Student: The target is an SMI1/KNR4 family protein from the Bacillus cereus group.

Target sequence: MDNIFHKYIEDMDLEQPTSLENITVIESQLNISFPTDYISFMLESNGAEGAIGENGYLQLWSIDILIQHNEGYEVKEFAPGVTLFGSDGGNVAYGFFFKGEETQIIEIPLMGMDLDEMAVISNTFVNFLDYLYNE

Starting binder: SKHVVINLLVRLAFAKMMDAGKEEKKKILREFIEIAEDLLESGKFSEEVREEIREFKKQVEKRLAR

Predicted structure:
């Protein structure tokens, strides 16, 4: 992947791209709009996993398992407004938080799924990757 | 690398809960509290890993209470 994401994912295992048609179907089923830069990433690699920066680890889930994972973690019941897209490989989940017209990228403890412990990371996917890279 | 112990605990808990009803999910969460307690008593882990196990247990307890 030779673009604005390159430095963030150079130590990660990448996946085959997905299509815009598949993304659109998943957006409709989740009733959300994904950030444009997240879509751009997924059109190049449908998920990724590995080290990010010196101290970070990222599991970016395939778009094809988002619905199943968000159902399995009971996100709609416990953290309304959140849609998870990945984790740190431990108990920190990453997600989109939809508030009015804004979309924020957040972290939340995966097992507790409690909005009171949610923290905002960034407003864009590329800045989320930058956050993990420099952490 | 590493959250190896926590990654396994989270994956096993959700694998067991995936097809379970509400009451069975609560039983599973109680089982994972006990598993975490047993791991903490085992003496097998560094303090860094033990702190991760304590945090996992705390988060399972929060989910169970809701």
């Amino acid at each position: 992947m030779d673009n604005i994401f390159h430095k963030y994912i150079e130590d990660m295992d990448l996946e085959q791209p997905t299509s815009l048609e598949n993304i659109t179907v998943i957006e409709s089923q989740l009733n959300i709009s994904f950030p444009t830069d997240y879509i751009s990433f997924m059109l190049e690699s449908n998920g990724a996993e590995g080290a990010i920066g010196e101290n970070g680890y990222l599991q970016l889930w395939s778009i094809d398992i988002l619905i199943q994972h968000n159902e399995g973690y009971e996100v709609k019941e416990f953290a309304p407004g959140v849609t998870l897209f990945g984790s740190d490989g431990g108990n920190v989940a990453y997600g989109f938080f939809f508030k009015g017209e804004e979309t924020q990228i957040i972290e939340i403890p995966l097992m507790g799924m409690d909005l009171d412990e949610m923290a905002v990371i960034s407003n864009t996917f590329v800045n989320f990757l930058d956050y993990l890279y420099n952490e | 690398s590493k959250h190896v112990v926590i990654n396994l605990l989270v994956r096993l808990a959700f694998a067991k809960m995936m097809d379970a009803g509400k009451e069975e999910k609560k039983k599973i969460l109680r089982e994972f509290i006990e598993i975490a307690e047993d791991l903490l008593e085992s003496g097998k882990f560094s303090e860094e890993v033990r702190e991760e196990i304590r945090e996992f247990k705390k988060q399972v307890e929060k989910r169970l209470a809701r």

Tutor: Every structure and outcome here is a computed prediction, not a laboratory measurement.

Student: Will the target be bound less tightly after V60A?

Tutor: Yes, less tightly, the prediction says, so the starting design remains the current lead. Val60, in the binder's third helix, rests against target Met111, and alanine still reaches it. The smaller side chain may cover that methionine less well in this design. Contacts also shift along the binder's first helix, where Val10 leaves target Leu110.

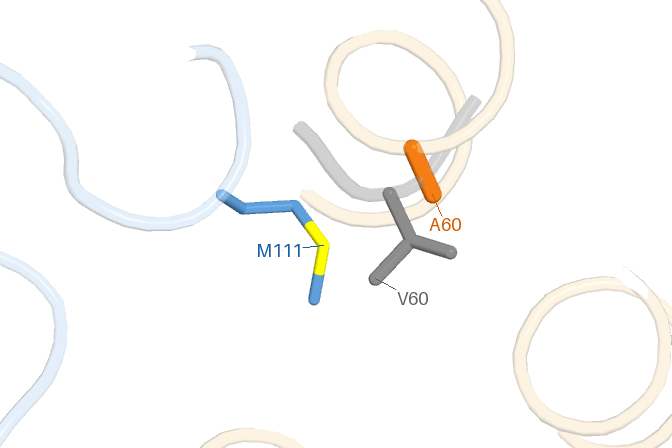
V60A beside target Met111, with the old side chain in gray, the new one in orange and the target in blue. Here and below, any dashes link polar atoms that lie close in one sampled model; the description keeps to bonds found in a majority of the models.

Student: Does N7D + E51D compromise recognition of the target?

Tutor: No, predicted recognition improves, and this candidate becomes the current lead. In the first helix, binder Asn7 lies against target Gly89, whereas Asp7 hydrogen-bonds to target Gln59. It also sits near the like-charged target Glu49, but binder Arg11 gains a salt bridge to that glutamate. Binder position 51, in the third helix, makes no lasting contact either way. The new polar pairings may explain the gain, though neither edit can take the credit alone.

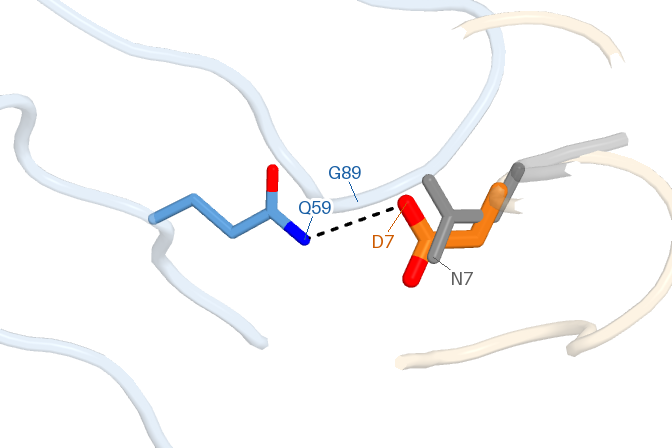
N7D with target Gln59 and Gly89.

Student: What consequence does F14Y have for binding?

Tutor: Essentially none is predicted, and the edit is not kept. Binder Phe14, in the first helix, lies against target Gln68, His69, Gly72 and Tyr73. Tyrosine preserves most of that packing and adds hydrogen bonds to His69 and the Gln68 backbone. Those bonds may only repay the cost of taking its hydroxyl out of water.

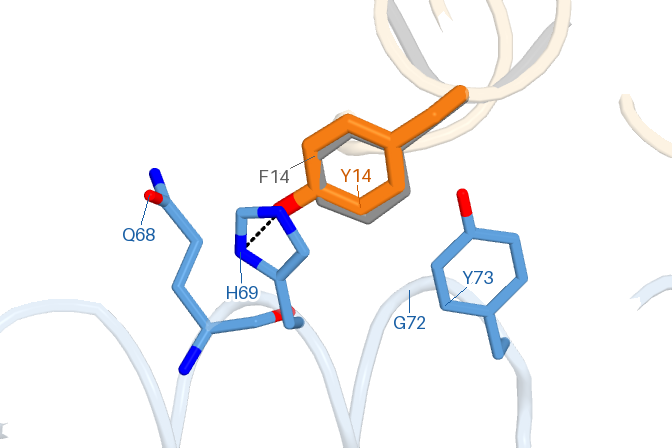
F14Y with target Gln68, His69, Gly72 and Tyr73.

Student: Will the target be held less tightly after H3V + R63Q?

Tutor: Yes, far less tightly, as modelled. Binder Arg63, in the third helix, forms a salt bridge with target Glu74, hydrogen-bonds to the backbone of target Tyr73 and Met111, and touches target Phe78. Glutamine manages only contact with Met111 and a bond to the target's Gly112 backbone. Near the binder's N-terminus, His3 just grazes target Gly89, and valine loses that touch. The arginine network looks like the greater loss, but the edits are not separated.

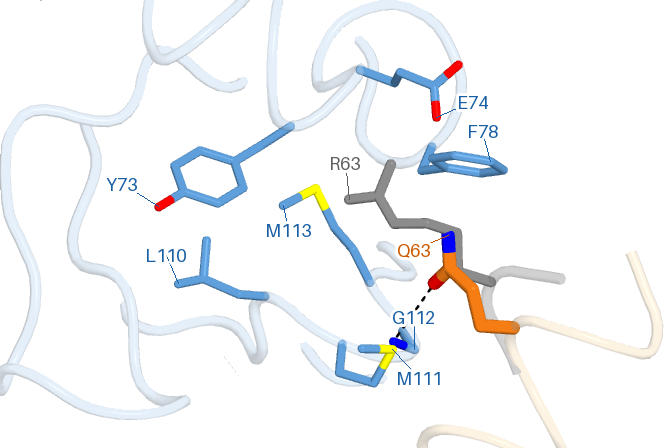
R63Q with target residues including Tyr73, Glu74, Phe78, Met111 and Gly112.

Student: Does H3A + F56N compromise recognition?

Tutor: Yes, predicted recognition suffers badly. Binder Phe56, in the third helix, presses against target Met111, while asparagine hydrogen-bonds to target Asn91 instead. Binder Ala3 gives up the faint contact with target Gly89. Removing a hydrophobic partner from Met111 is a plausible cause, although H3A may contribute.

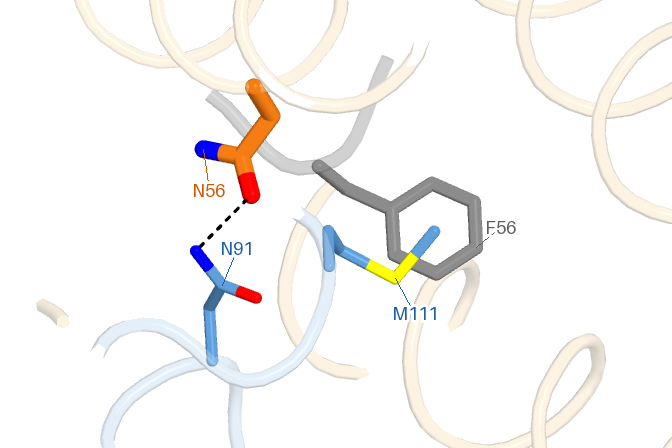
F56N with target Asn91 and Met111.

Student: What does E52D do to binding?

Tutor: Binding is predicted to weaken. Glu52, in the binder's third helix, hydrogen-bonds to target Asn91 through both side chain and backbone. Aspartate holds no steady contact, and binder Glu55 leaves Asn91 too. The charge is the same, so the missing methylene, and with it reach, probably matters.

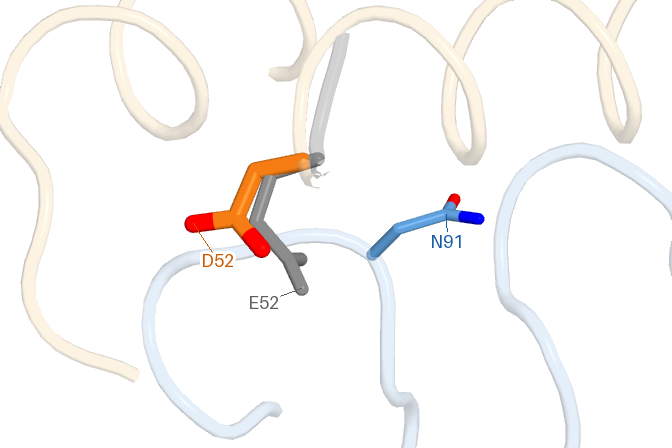
E52D with target Asn91.

Student: Will F14N loosen the hold on the target?

Tutor: Yes, the computed hold is much looser. Binder Asn14 touches and hydrogen-bonds to target Tyr73, but loses the ring's contacts with target Gln68, His69 and Gly72. A small polar group apparently cannot replace a broad surface laid against this target helix.

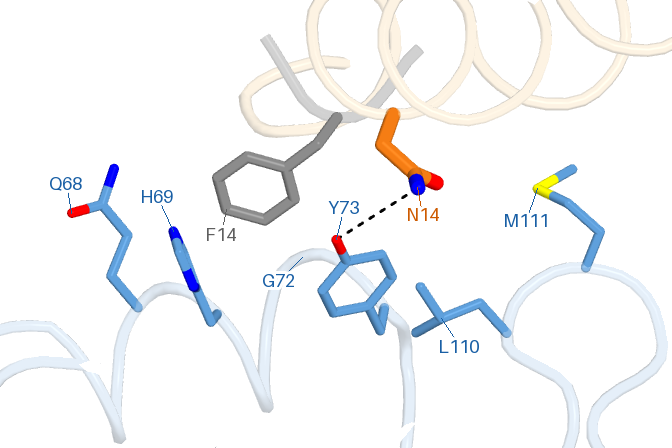
F14N with target residues including Gln68, His69, Gly72 and Tyr73.

Student: Does F14I compromise recognition?

Tutor: Yes, severely, according to the prediction. Binder Ile14 meets target Tyr73 and Leu110, yet also loses target Gln68, His69 and Gly72. With tyrosine tolerated and both asparagine and isoleucine costly, the position seems to need a flat aromatic ring, beyond simple hydrophobicity.

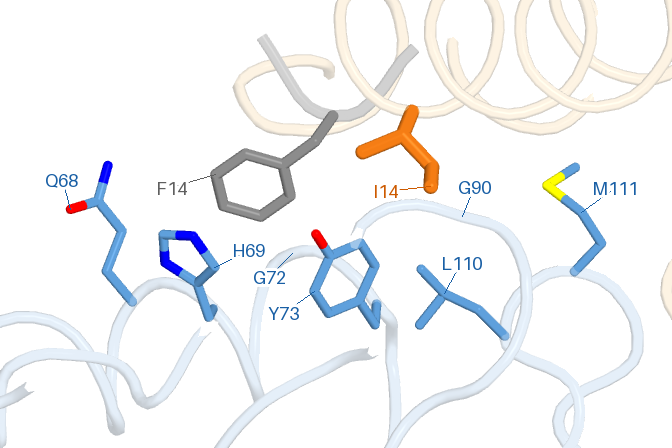
F14I with target residues including Gln68, His69, Gly72, Tyr73 and Leu110.

Student: What consequence does E55V + K62A have for binding?

Tutor: Modelled binding becomes weaker. Both edits are in the binder's third helix. Replacing Glu55 removes a negative charge near target Glu117, along with a contact to target Asn91. Replacing Lys62 removes salt bridges to target Asp114 and Glu117. Those losses may outweigh any relief from repulsion, though each edit's share is unknown.

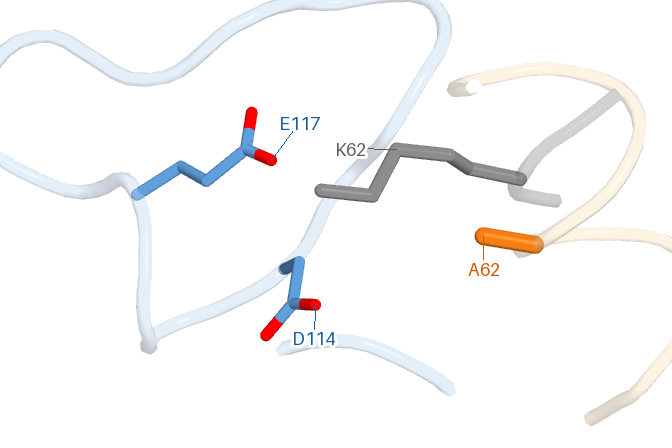
K62A with target Asp114 and Glu117.

Student: Will the target be bound less tightly if V60A is made on the current lead?

Tutor: No, more tightly, by prediction, so V60A joins N7D + E51D in the current lead. Binder Ala60 touches target Met111, as valine does. Elsewhere, binder Asp7 leaves target Gln59 to settle on target Gly90 and hydrogen-bond to the neighbouring Asn91 backbone, despite nearing the target's acidic Asp88. The same edit hurts the starting design, so its effect appears to depend on the earlier pair. Perhaps the smaller side chain permits a seating that pays off only with those edits present.

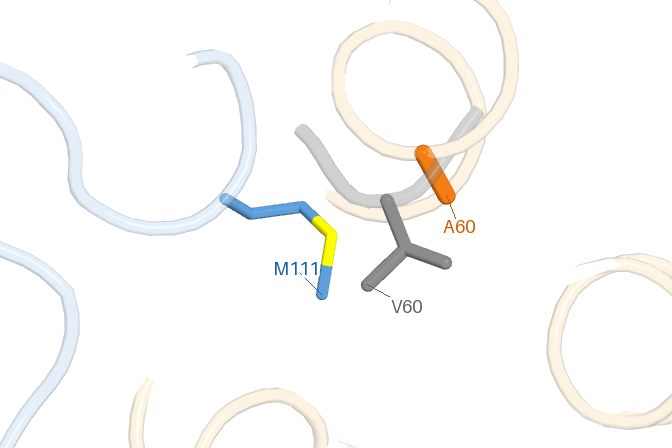
V60A with target Met111.

Student: Does I6M + E34Q compromise recognition?

Tutor: Yes, predicted recognition drops sharply. Binder Ile6, in the first helix, only brushes target Asn91, and methionine makes no lasting contact. Binder position 34, in the second helix, stays off the target. At target Met111, binder Phe32 comes into contact while Phe56 drops out, suggesting a rearrangement that either edit could cause.

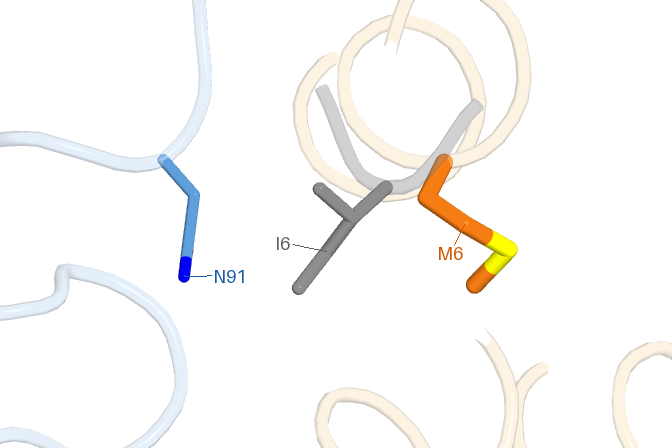
I6M with target Asn91.

Student: What does I6M alone do to binding?

Tutor: Binding is again predicted to be much weaker, so this edit suffices without E34Q. Binder Phe32 once more replaces Phe56 against target Met111. Since Ile6 hardly meets the target, its branched shape may matter chiefly for holding the binder's helices in position.

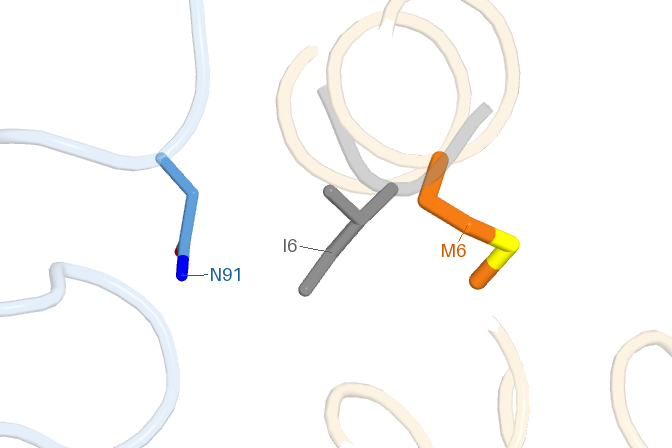
I6M beside target Asn91.

Student: Will the target be bound less tightly after F45Y + K58R?

Tutor: Yes, a far looser hold is expected. In the binder's third helix, Arg58 gains a salt bridge to target Glu117 that lysine lacks, while loop position 45 stays away from the target. Meanwhile, binder Asp7 loses target Gly90 and Asn91. An added salt bridge does not guarantee a better candidate.

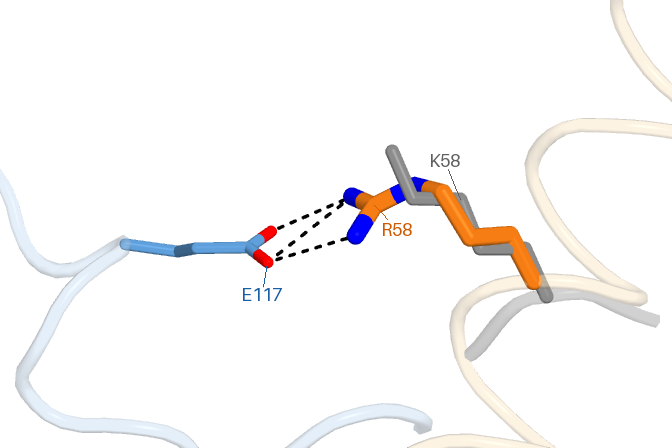
K58R with target Glu117.

Student: Does F45Y by itself compromise recognition?

Tutor: Yes, heavily, in the prediction. Neither ring has a steady target contact, so direct contacts don't explain it. The added hydroxyl may disturb the binder's own packing, which would fit binder Asp7 leaving target Gly90 and binder Met18 leaving target Gly72. The effect of K58R alone remains unknown.

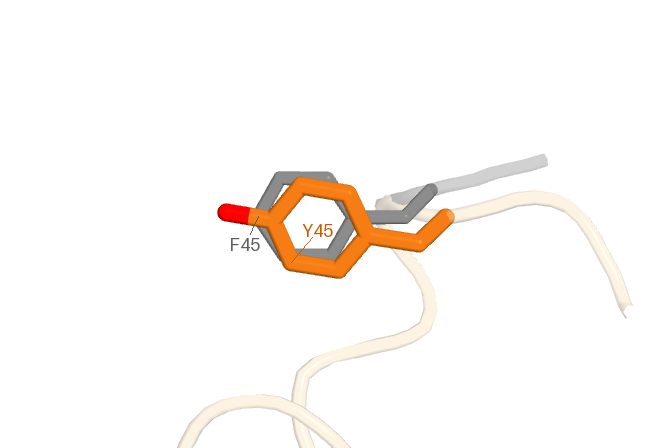
F45Y, with no target residue near enough to draw.

Student: What consequence does K44N have for binding?

Tutor: None to speak of; predicted binding is about the same, and the current lead stays. Neither lysine nor asparagine engages the target from this binder loop. The position appears more forgiving than its neighbour Phe45, perhaps because it faces solvent.

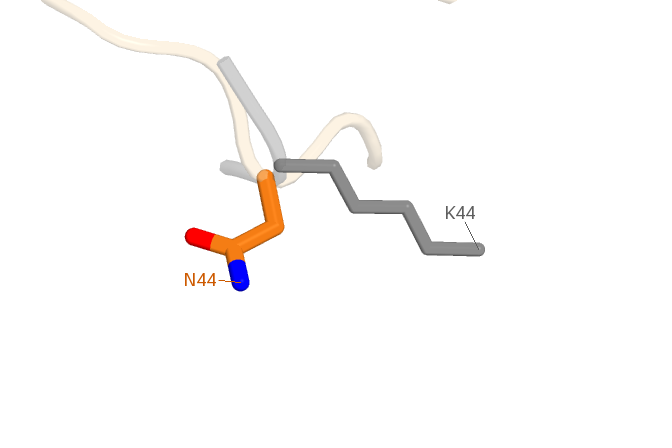
K44N, with no target residue close enough to show.

Student: Will V49G loosen the hold on the target?

Tutor: Yes, the modelled hold is far weaker. Binder position 49, in the third helix, has no steady target contact before or after. Glycine removes hydrophobic bulk and favors helices poorly, so it may unsettle the scaffold. Binder Asp7 again loses target Gly90 and Asn91, and binder Phe32 again meets target Met111.

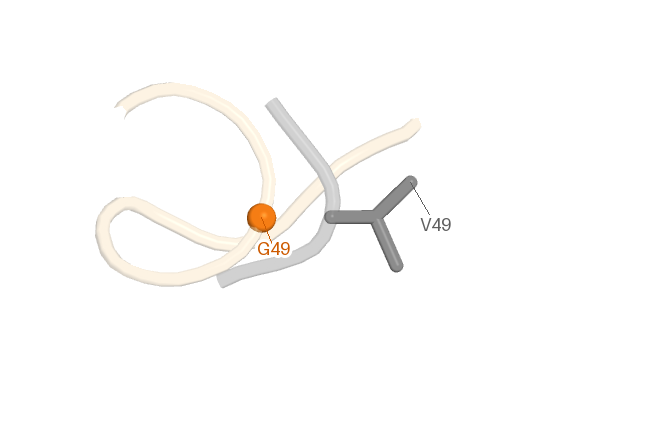
V49G, with no target residue within drawing range.

Student: Does E34Q + R50E compromise recognition?

Tutor: No, predicted recognition is essentially unaffected, and the pair is not carried forward. These positions, in the binder's second and third helices, stay clear of the target in both forms. That probably explains why even a charge reversal is tolerated in this pair.

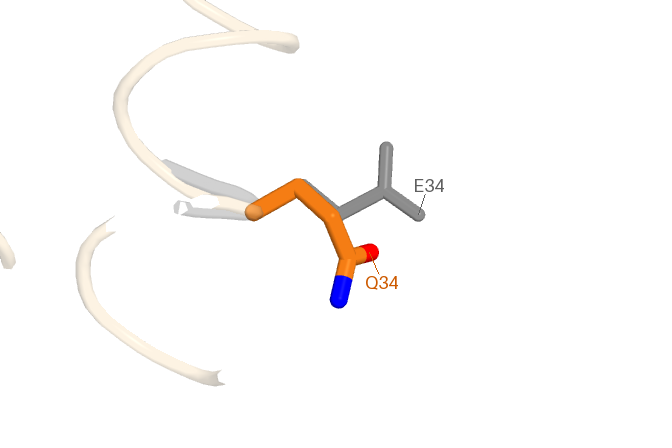
E34Q, with no target residue near enough to appear.

Student: What does M18L + K62H do to binding?

Tutor: Computed binding becomes much weaker, so the current lead stands. In the binder's first helix, Leu18 touches target His69, Gly72 and Tyr73, just as methionine does. Binder His62 touches and hydrogen-bonds to target Asp114, but lacks lysine's salt bridges to it and to target Glu117. A shorter, mostly neutral side chain plausibly suits that acidic patch poorly, echoing the candidate with K62A. Neither candidate isolates position 62, however, and leucine's branching could also matter.

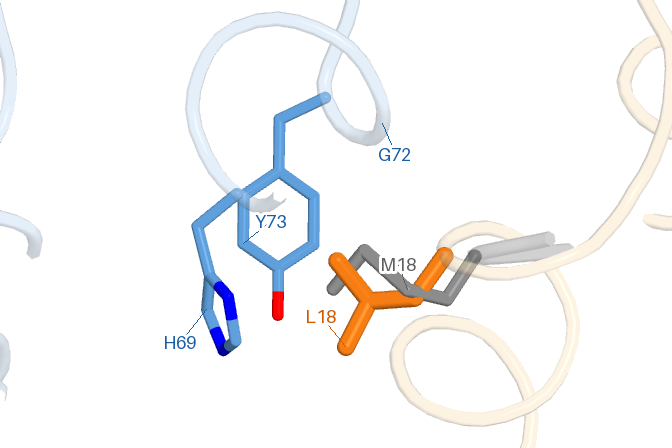
M18L with target His69, Gly72 and Tyr73.

Student: Which design is best overall?

Tutor: The one carrying N7D + E51D + V60A. It is predicted to bind far better than the start, with a confidently modelled interface.

Final binder: SKHVVIDLLVRLAFAKMMDAGKEEKKKILREFIEIAEDLLESGKFSEEVRDEIREFKKQAEKRLAR

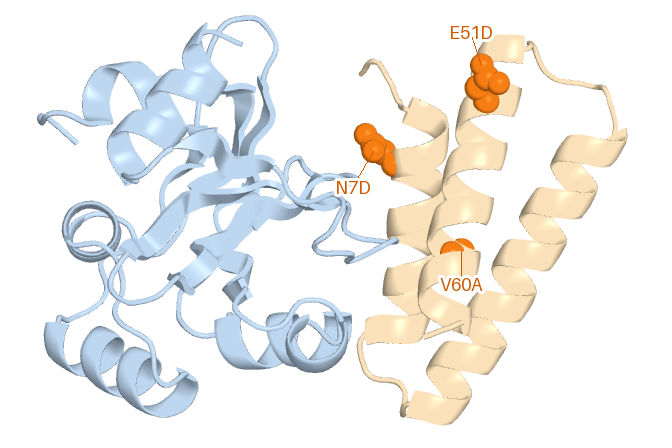
The whole final complex, with the target in pale blue, the binder in pale orange and the side chains changed by N7D + E51D + V60A as orange spheres.

Student: What does this target want from a binder?

Tutor: The predictions favor a hydrophobic surround for target Met111, supplied by binder Val10, Phe14, Leu29, Phe56 and Ala60. Binder position 14 does best with an aromatic ring, which joins Met18 against target Tyr73. Alanine at binder position 60 is favored only once Asp7 and Asp51 are present, with Asp7 meeting the target loop at Gly90 and Asn91.

Around that centre, they favor long, positive side chains facing the target's acids. Binder Lys22 pairs with target Glu74 and Glu77, and binder Lys62 with target Asp114 and Glu117. Binder Arg63 pairs with target Glu74 and, like binder Arg66, hydrogen-bonds to the target backbone. Support for binder positions 56, 62 and 63 comes from paired edits, and for 10, 22, 29 and 66 from contacts alone.

In the binder, the predictions argue against removing the rings at 14 and 56, neutralizing 62 or 63, or shortening Glu52. They also favor keeping Ile6, Phe45 and Val49, hydrophobic residues that have little or no contact with the target but seem to hold the binding surface in shape.